Nanobody replacements against an Arf-GAP domain-containing protein

Target, an Arf-GAP domain-containing protein from Bilateria (possibly a single domain): MSATARRKQEEKHLKLVRELGSRPHNRQCFECEQRGPTYIDITVGSFVCTSCSGILRGLNPPHRVKSISMTTFTEQEIEFLQSHGNEALLQLSRVEEGLQAEAIQPVFTM

Starting nanobody: QVQLVESGGGLVQAEGSLRLSCLVSGDISSYYLLGWYRQAPGKQREFVARITSAGSTNYADSVRGRFTISKDNSKKTLYLQMGSLQPEDTAVYYCRLRGSGSYWGQGTQVTVSS

The predicted pose of the binder on its target:
């Protein structure tokens, strides 16, 4: 890949990350809801603030986090973020909370 | 694969306290939520509490102020501290992990007598 083609692809990825970060739920930290996330947890696809990114990096096993402004993202990471993000993770949580309204079928598979 | 094993259930008097534990084993490299749910006889399973990977908590209105969810990452254990227990808290309590998949424990019975 030529240097010009690589630069154009990086510019495309940067634009996509900025667009993703501008979506309503991605403007607040997934963990603490502080506005203006500065990192992405690329392990799960969430947008988070600086202090929560530090906590996530300290998990066992740790999550992998990337600064929105200071790093580049691969095509695979962009595709992952497009299908995830704070809204998708929140909607999964709301579906789980919605189980309160349905007949219960506990799963005991081992 | 991930396995979840609850413990700490039992019979307790109204206004009493109980602490549930959930031991998590297996590949937890990408979880983002841990939670407690409960199911009373003849009722639908309901959300009780959840904690995110970085430690942010949320509670059902019916338990807010009485129950506390927490986790110990080094012990791979999720907890539910239940205080001011009432007969309506009687249920089977389940822990759950959300990550690359969704996993449930077998449940532990909590019975609150008046």

In the starting model, the binder's CDR1 lay against target Val44, Pro61, His63, Leu89 and Ser93. CDR2 gathered around target Glu31 and reached Ile55 and Leu56, while arginines from CDR2 and CDR3 paired with target Glu96 and Glu97, flanked by framework contacts. Numbering is sequential along each chain and follows no antibody scheme. All structures, gains, losses and neutral effects here were computed, not measured.

1. Tyr31→Asn/Leu33→Asn/Gly55→Asp. The Tyr31 backbone had hydrogen-bonded to target His63, Leu33 had rested on target Ser93, and Gly55 had grazed target Glu31. The predicted outcome was a loss of affinity, so the starting design remained the current lead. The mutant could not be placed reliably, leaving the cause unexplained.

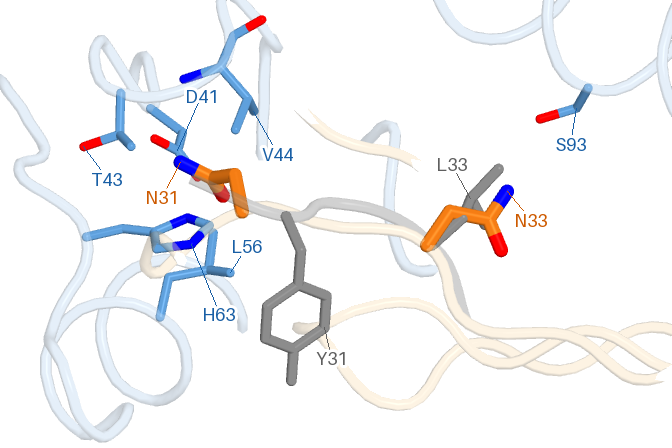
Tyr31→Asn and Leu33→Asn laid onto the earlier pose, with old side chains gray, new ones orange, and target residues, including His63 and Ser93, blue. Dashes in these pictures mark polar contacts in a single prediction; some don't hold up in repeat predictions, and the text doesn't count them.

2. Ser29→Thr/Gly55→Arg. Ser29 had lightly touched target Thr43, Pro61 and His63, and Gly55 had bordered target Glu31. Incorporating the pair was predicted to reduce affinity, and it was dropped. No dependable model showed why these peripheral positions might matter.

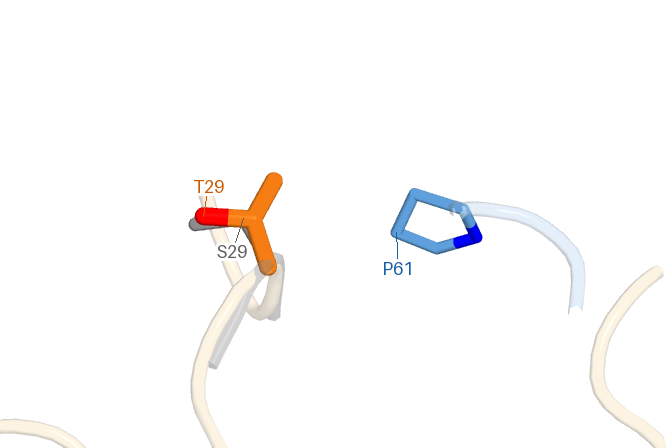
Ser29→Thr with target Pro61.

3. Ser29→Arg/Tyr32→Thr. Ser29 had skirted target Thr43, Pro61 and His63, while Tyr32 had lain against target Val44 and Leu89. The mutant was expected to bind worse and was set aside. Its placement was uncertain; threonine may have been too small for that hydrophobic surface, though the arginine could also have contributed.

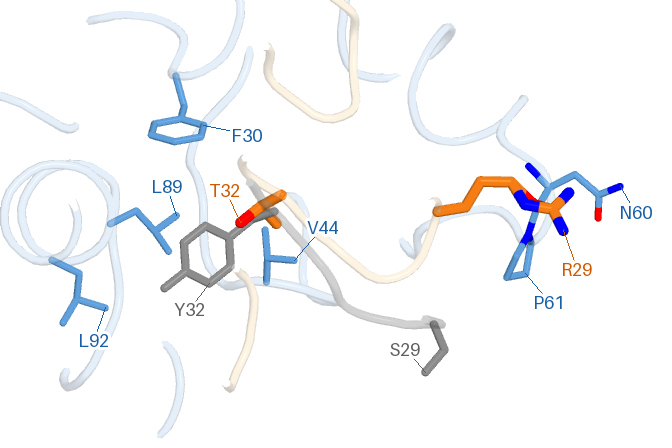
Tyr32→Thr and Ser29→Arg with target Val44, Pro61 and Leu89.

4. Gly55→Lys/Arg98→Met. Gly55 had brushed target Glu31, and Arg98 had formed a salt bridge with target Glu96. The modelled binder held the target about as firmly, and the current lead stood. Lys55 found no stable partner, Met98 settled against target Leu92, and in the shifted pose binder Ser56 lost its packing against target Glu31. The salt bridge seemed replaceable, perhaps by the new hydrophobic contact.

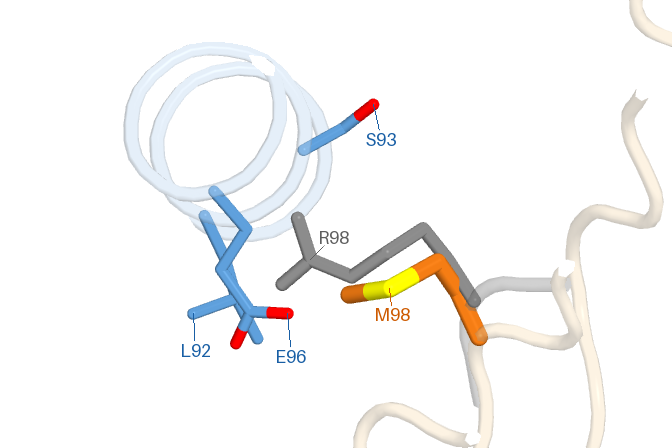
Arg98→Met with target Leu92, Ser93 and Glu96.

5. Ile28→Tyr/Thr52→Ser. Ile28 had leaned on target Pro61, and Thr52 had hydrogen-bonded to target Glu31. Predicted affinity was classed as compromised, and neither replacement was kept. Without a trustworthy pose, the added ring's effect could not be separated from that of the missing methyl group.

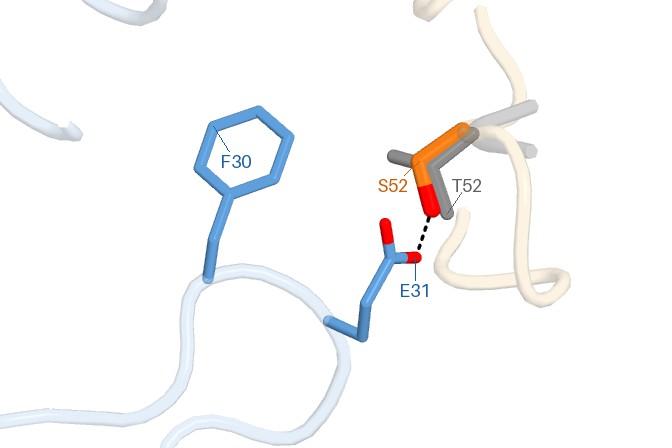
Thr52→Ser with target Phe30 and Glu31.

6. Tyr32→Phe/Arg98→Glu. Tyr32 had covered target Val44 and Leu89, and Arg98 had paired with target Glu96. The predicted outcome was a large gain of affinity, and this mutant became the current lead. The binder shifted, seating Phe32 among target Phe30, Val44, Leu89 and Leu92. Glu98 only grazed target Leu92, whose backbone gained a hydrogen bond from binder Arg96. Removing the hydroxyl plausibly let the ring fit this nonpolar patch better, although neither replacement was tested alone.

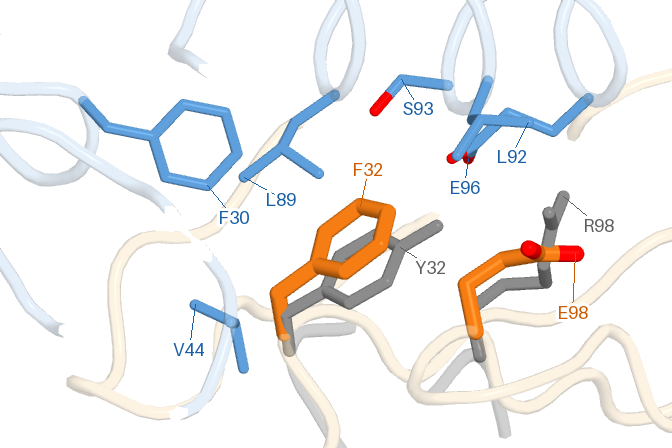
Tyr32→Phe and Arg98→Glu with target Phe30, Val44, Leu89, Leu92 and Glu96.

7. Leu33→Phe/Arg50→Tyr/Arg96→Gly. Leu33 had contacted target Ser93, and Arg50 had formed a salt bridge with target Glu97. Arg96 had lain along target Glu96 and bonded to the target Leu92 backbone. Incorporating all three sharply reduced computed affinity, and they were discarded. No reliable pose emerged, but removing two positive charges beside an acidic loop was a plausible cause.

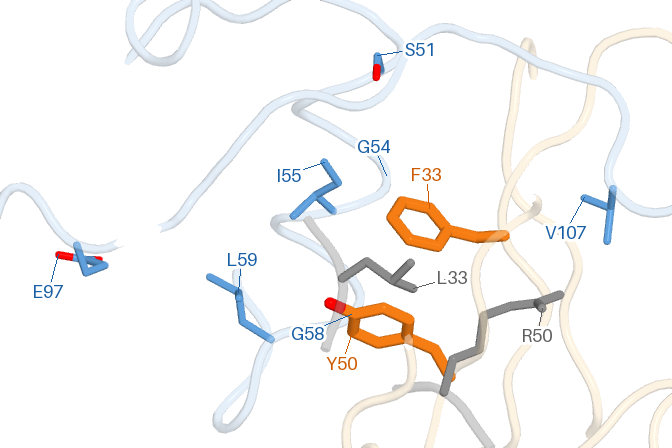
Arg50→Tyr and Leu33→Phe with target Ile55, Leu59 and Glu97.

8. Ser29→Gly/Leu33→Ala/Arg96→Tyr. Ser29 had brushed target Thr43, Pro61 and His63, Leu33 had met target Ser93, and Arg96 had engaged target Leu92 and Glu96. The mutant was expected to bind worse and was not kept. Gly29 skimmed target Pro61, Ala33 lacked a steady contact, and Tyr96 scarcely reached target Ser93. In the altered pose, binder Arg50 and Ser56 gained hydrogen bonds to target Ser93 and Glu31, respectively. These apparently failed to offset the thinner packing and a lost backbone bond from binder Ala54 to target Glu31.

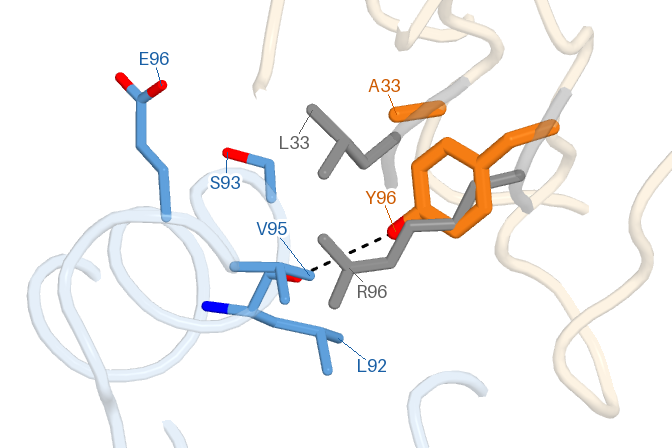
Arg96→Tyr and Leu33→Ala with target Leu92, Ser93, Val95 and Glu96.

9. Ser30→Ile/Ser56→Pro. Ser30 had grazed target Thr43, Val44 and His63, while Ser56 had rested on target Glu31 and hydrogen-bonded to its backbone. The modelled binder held the target more firmly and became the current lead. Ile30 stayed marginal, and Pro56 kept the packing without the bond. As the pose moved, the binder's backbone gained a hydrogen bond from Ser53 to target Glu31 and lost that from Tyr31 to target His63. Proline may have stiffened CDR2 in a useful shape, but its share was not isolated.

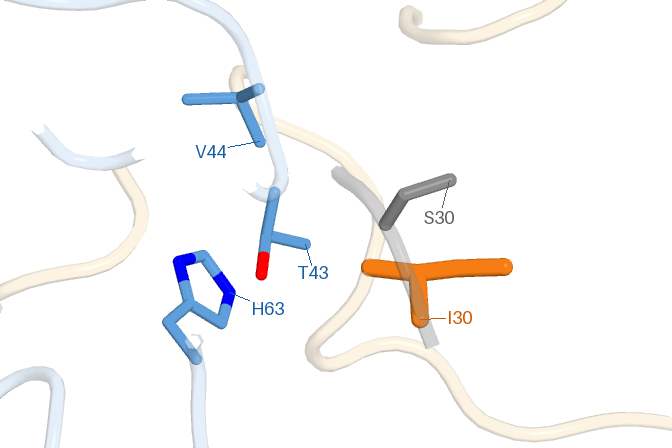
Ser30→Ile with target Thr43, Val44 and His63.

10. Phe32→Gly/Gly99→Leu. Phe32 had occupied the target's hydrophobic patch, and Gly99 had made no lasting contact. Predicted affinity was classed as severely compromised, and the current lead stood. Gly32 hardly reached target Phe30 and Val44. In a shifted pose, binder Leu99 met target Val44 and binder Leu33 met target Phe30, while binder Tyr37 and Ala54 lost their packing against target Glu96 and Cys52, respectively. The leucines apparently could not stand in for the ring.

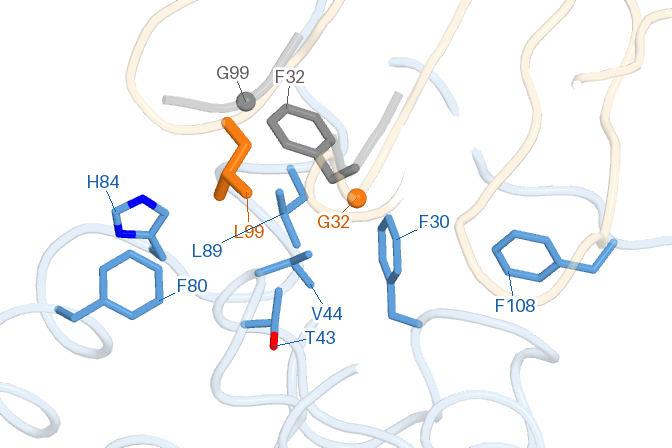
Phe32→Gly and Gly99→Leu with target Phe30, Val44 and Leu89.

11. Pro56→Asn/Gly99→Phe. Pro56 had pressed against target Glu31, and Gly99 had lacked a steady partner. The predicted outcome was a large loss of affinity, and the pair was dropped. Asn56 hydrogen-bonded to the backbone and side chain of target Glu31, and Phe99 brushed target Thr43. However, binder Phe32, Leu33 and Tyr37 lost their respective packing against target Leu92, Ser93 and Glu96. Bulk at position 99 may have tilted the binder.

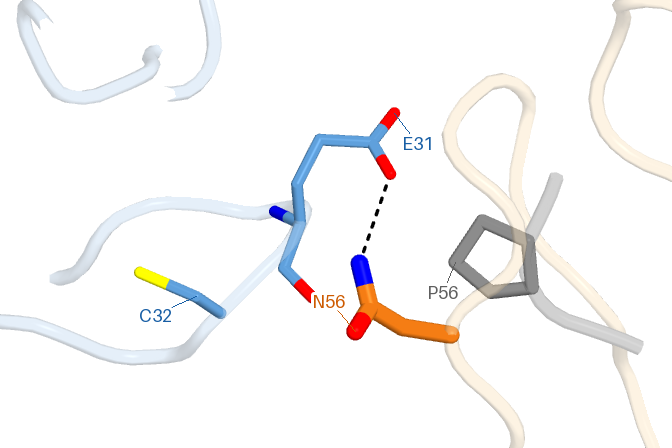
Pro56→Asn with target Glu31 and Cys32.

12. Ala54→Gly/Pro56→Ser. Both old residues had contacted target Glu31, and Ala54 had also nestled against target Cys52, Ile55 and Leu56. Incorporating the pair was predicted to reduce affinity greatly, so it was discarded. Gly54 kept its backbone bond to target Glu31 but lost the packing, and Ser56 bonded to that glutamate's backbone. The shift also cost binder Thr52 its packing against target Phe30 and binder Ser53 its bond to target Glu31. A missing methyl group and a looser loop probably both counted.

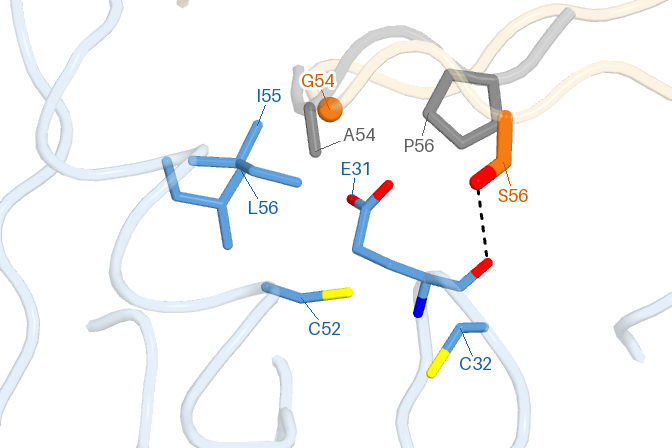
Ala54→Gly and Pro56→Ser with target Glu31, Cys52, Ile55 and Leu56.

13. Arg50→Leu/Gly99→Val. Arg50 had paired with target Glu97, while Gly99 had held no stable contact. The mutant was expected to bind far worse and was set aside. It could not be positioned with confidence; the lost charge and crowding at position 99 were both possible causes.

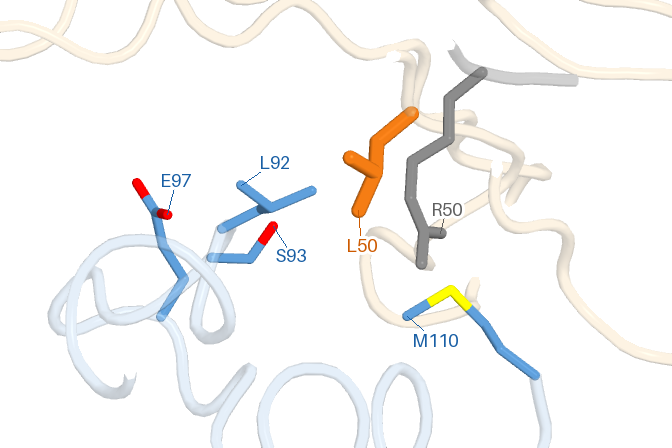
Arg50→Leu with target Leu92, Ser93 and Glu97.

14. Leu33→Tyr/Ala54→Gly. Leu33 had rested on target Ser93, and Ala54 had sat among target Glu31, Cys52, Ile55 and Leu56. By prediction, the binder held the target far less firmly, and the current lead stood. No dependable pose resulted. An oversized residue 33 or an undersized residue 54 would each have fitted earlier results.

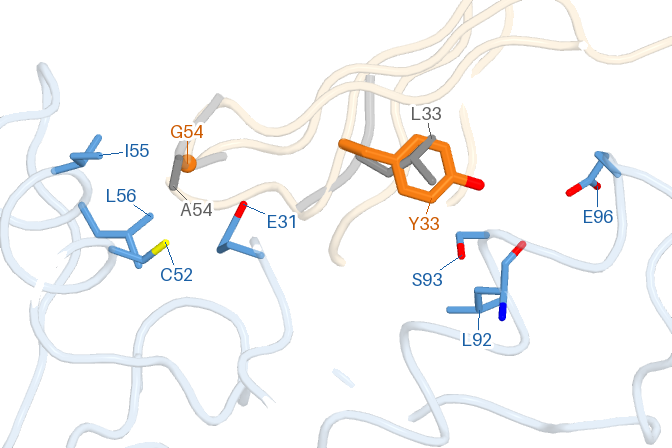
Ala54→Gly and Leu33→Tyr laid onto the earlier pose, with target Glu31, Ile55, Leu56 and Ser93.

15. Ile30→Ser/Tyr31→Ile/Leu33→Thr. Ile30 had skimmed target Val44 and His63, Tyr31 had retained no steady contact, and Leu33 had lain on target Ser93. Predicted affinity was classed as improved, making this the current lead. Ser30 and Ile31 touched the target only lightly, while Thr33 both packed against target Ser93 and hydrogen-bonded to it. Binder Ile28 regained target Pro61, though binder Arg50 came near the like-charged target Arg94. Threonine's compact, branched shape and hydroxyl plausibly suited the serine, but credit could not be divided among the replacements.

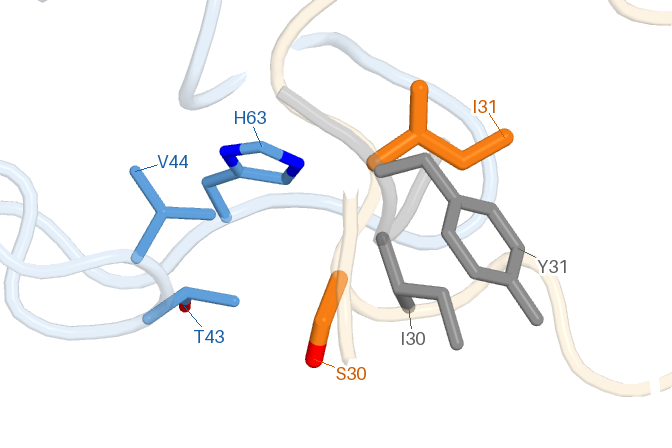
Ile30→Ser and Tyr31→Ile with target Thr43, Val44 and His63.

16. Ala54→Arg/Ser102→Phe. Ala54 had fitted against target Glu31, Cys52, Ile55 and Leu56, and Ser102 had lacked a consistent partner. The predicted outcome was a large loss of affinity, and neither replacement was kept. No reliable pose was found, but arginine was probably too large for the alanine's niche.

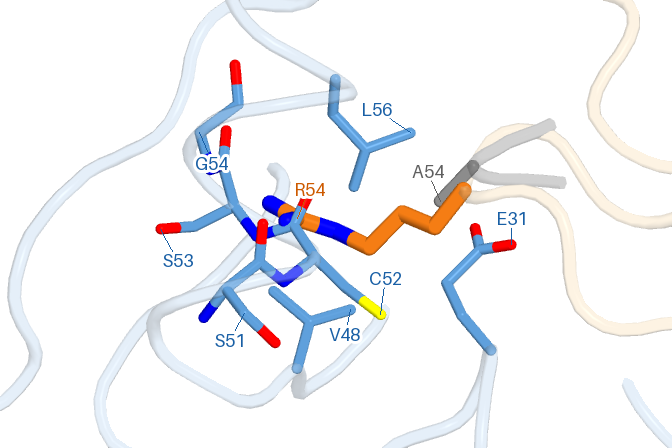
Ala54→Arg laid onto the earlier pose, with target Glu31, Cys52 and Leu56.

The best design overall was mutant 15, carrying Tyr31→Ile/Tyr32→Phe/Leu33→Thr/Ser56→Pro/Arg98→Glu relative to the start. Its interface was modelled with confidence, and it was predicted to bind far better than the starting nanobody.

Final sequence: QVQLVESGGGLVQAEGSLRLSCLVSGDISSIFTLGWYRQAPGKQREFVARITSAGPTNYADSVRGRFTISKDNSKKTLYLQMGSLQPEDTAVYYCRLEGSGSYWGQGTQVTVSS

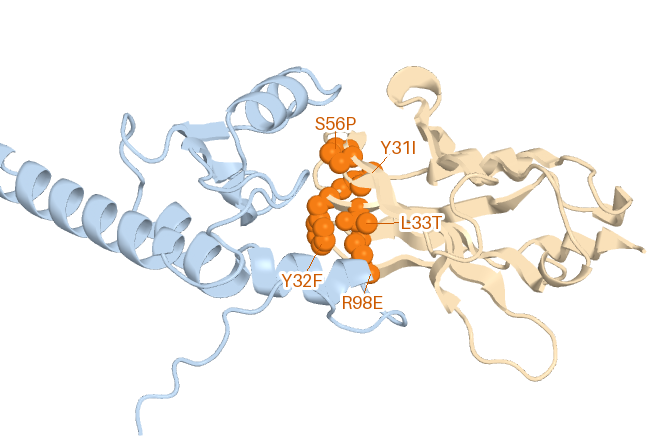
The final complex, with the target pale blue, the binder pale orange, and side chains differing from the start as orange spheres.

Since replacements always came in groups, preferences at single positions remained inferences. The predictions favored a binder with a nonpolar ring, Phe32, against target Phe30, Val44, Leu89 and Leu92, and a compact hydrogen-bonding Thr33 beside target Ser93. In CDR2 they favored hydrogen bonds to target Glu31 from Thr52 and the Ser53 and Ala54 backbone, a rigid Pro56, and a methyl-sized side chain at 54 against target Cys52, Ile55 and Leu56. Along the target's Val95–Glu97 loop, they favored keeping binder Arg50 and Arg96, supported by framework Tyr37 and Phe47, whereas position 98 needed no positive charge. They argued against small residues at 32, aromatic ones at 33, shrinking or enlarging 54, bulk at 99, and gaining hydrogen bonds at the expense of packing.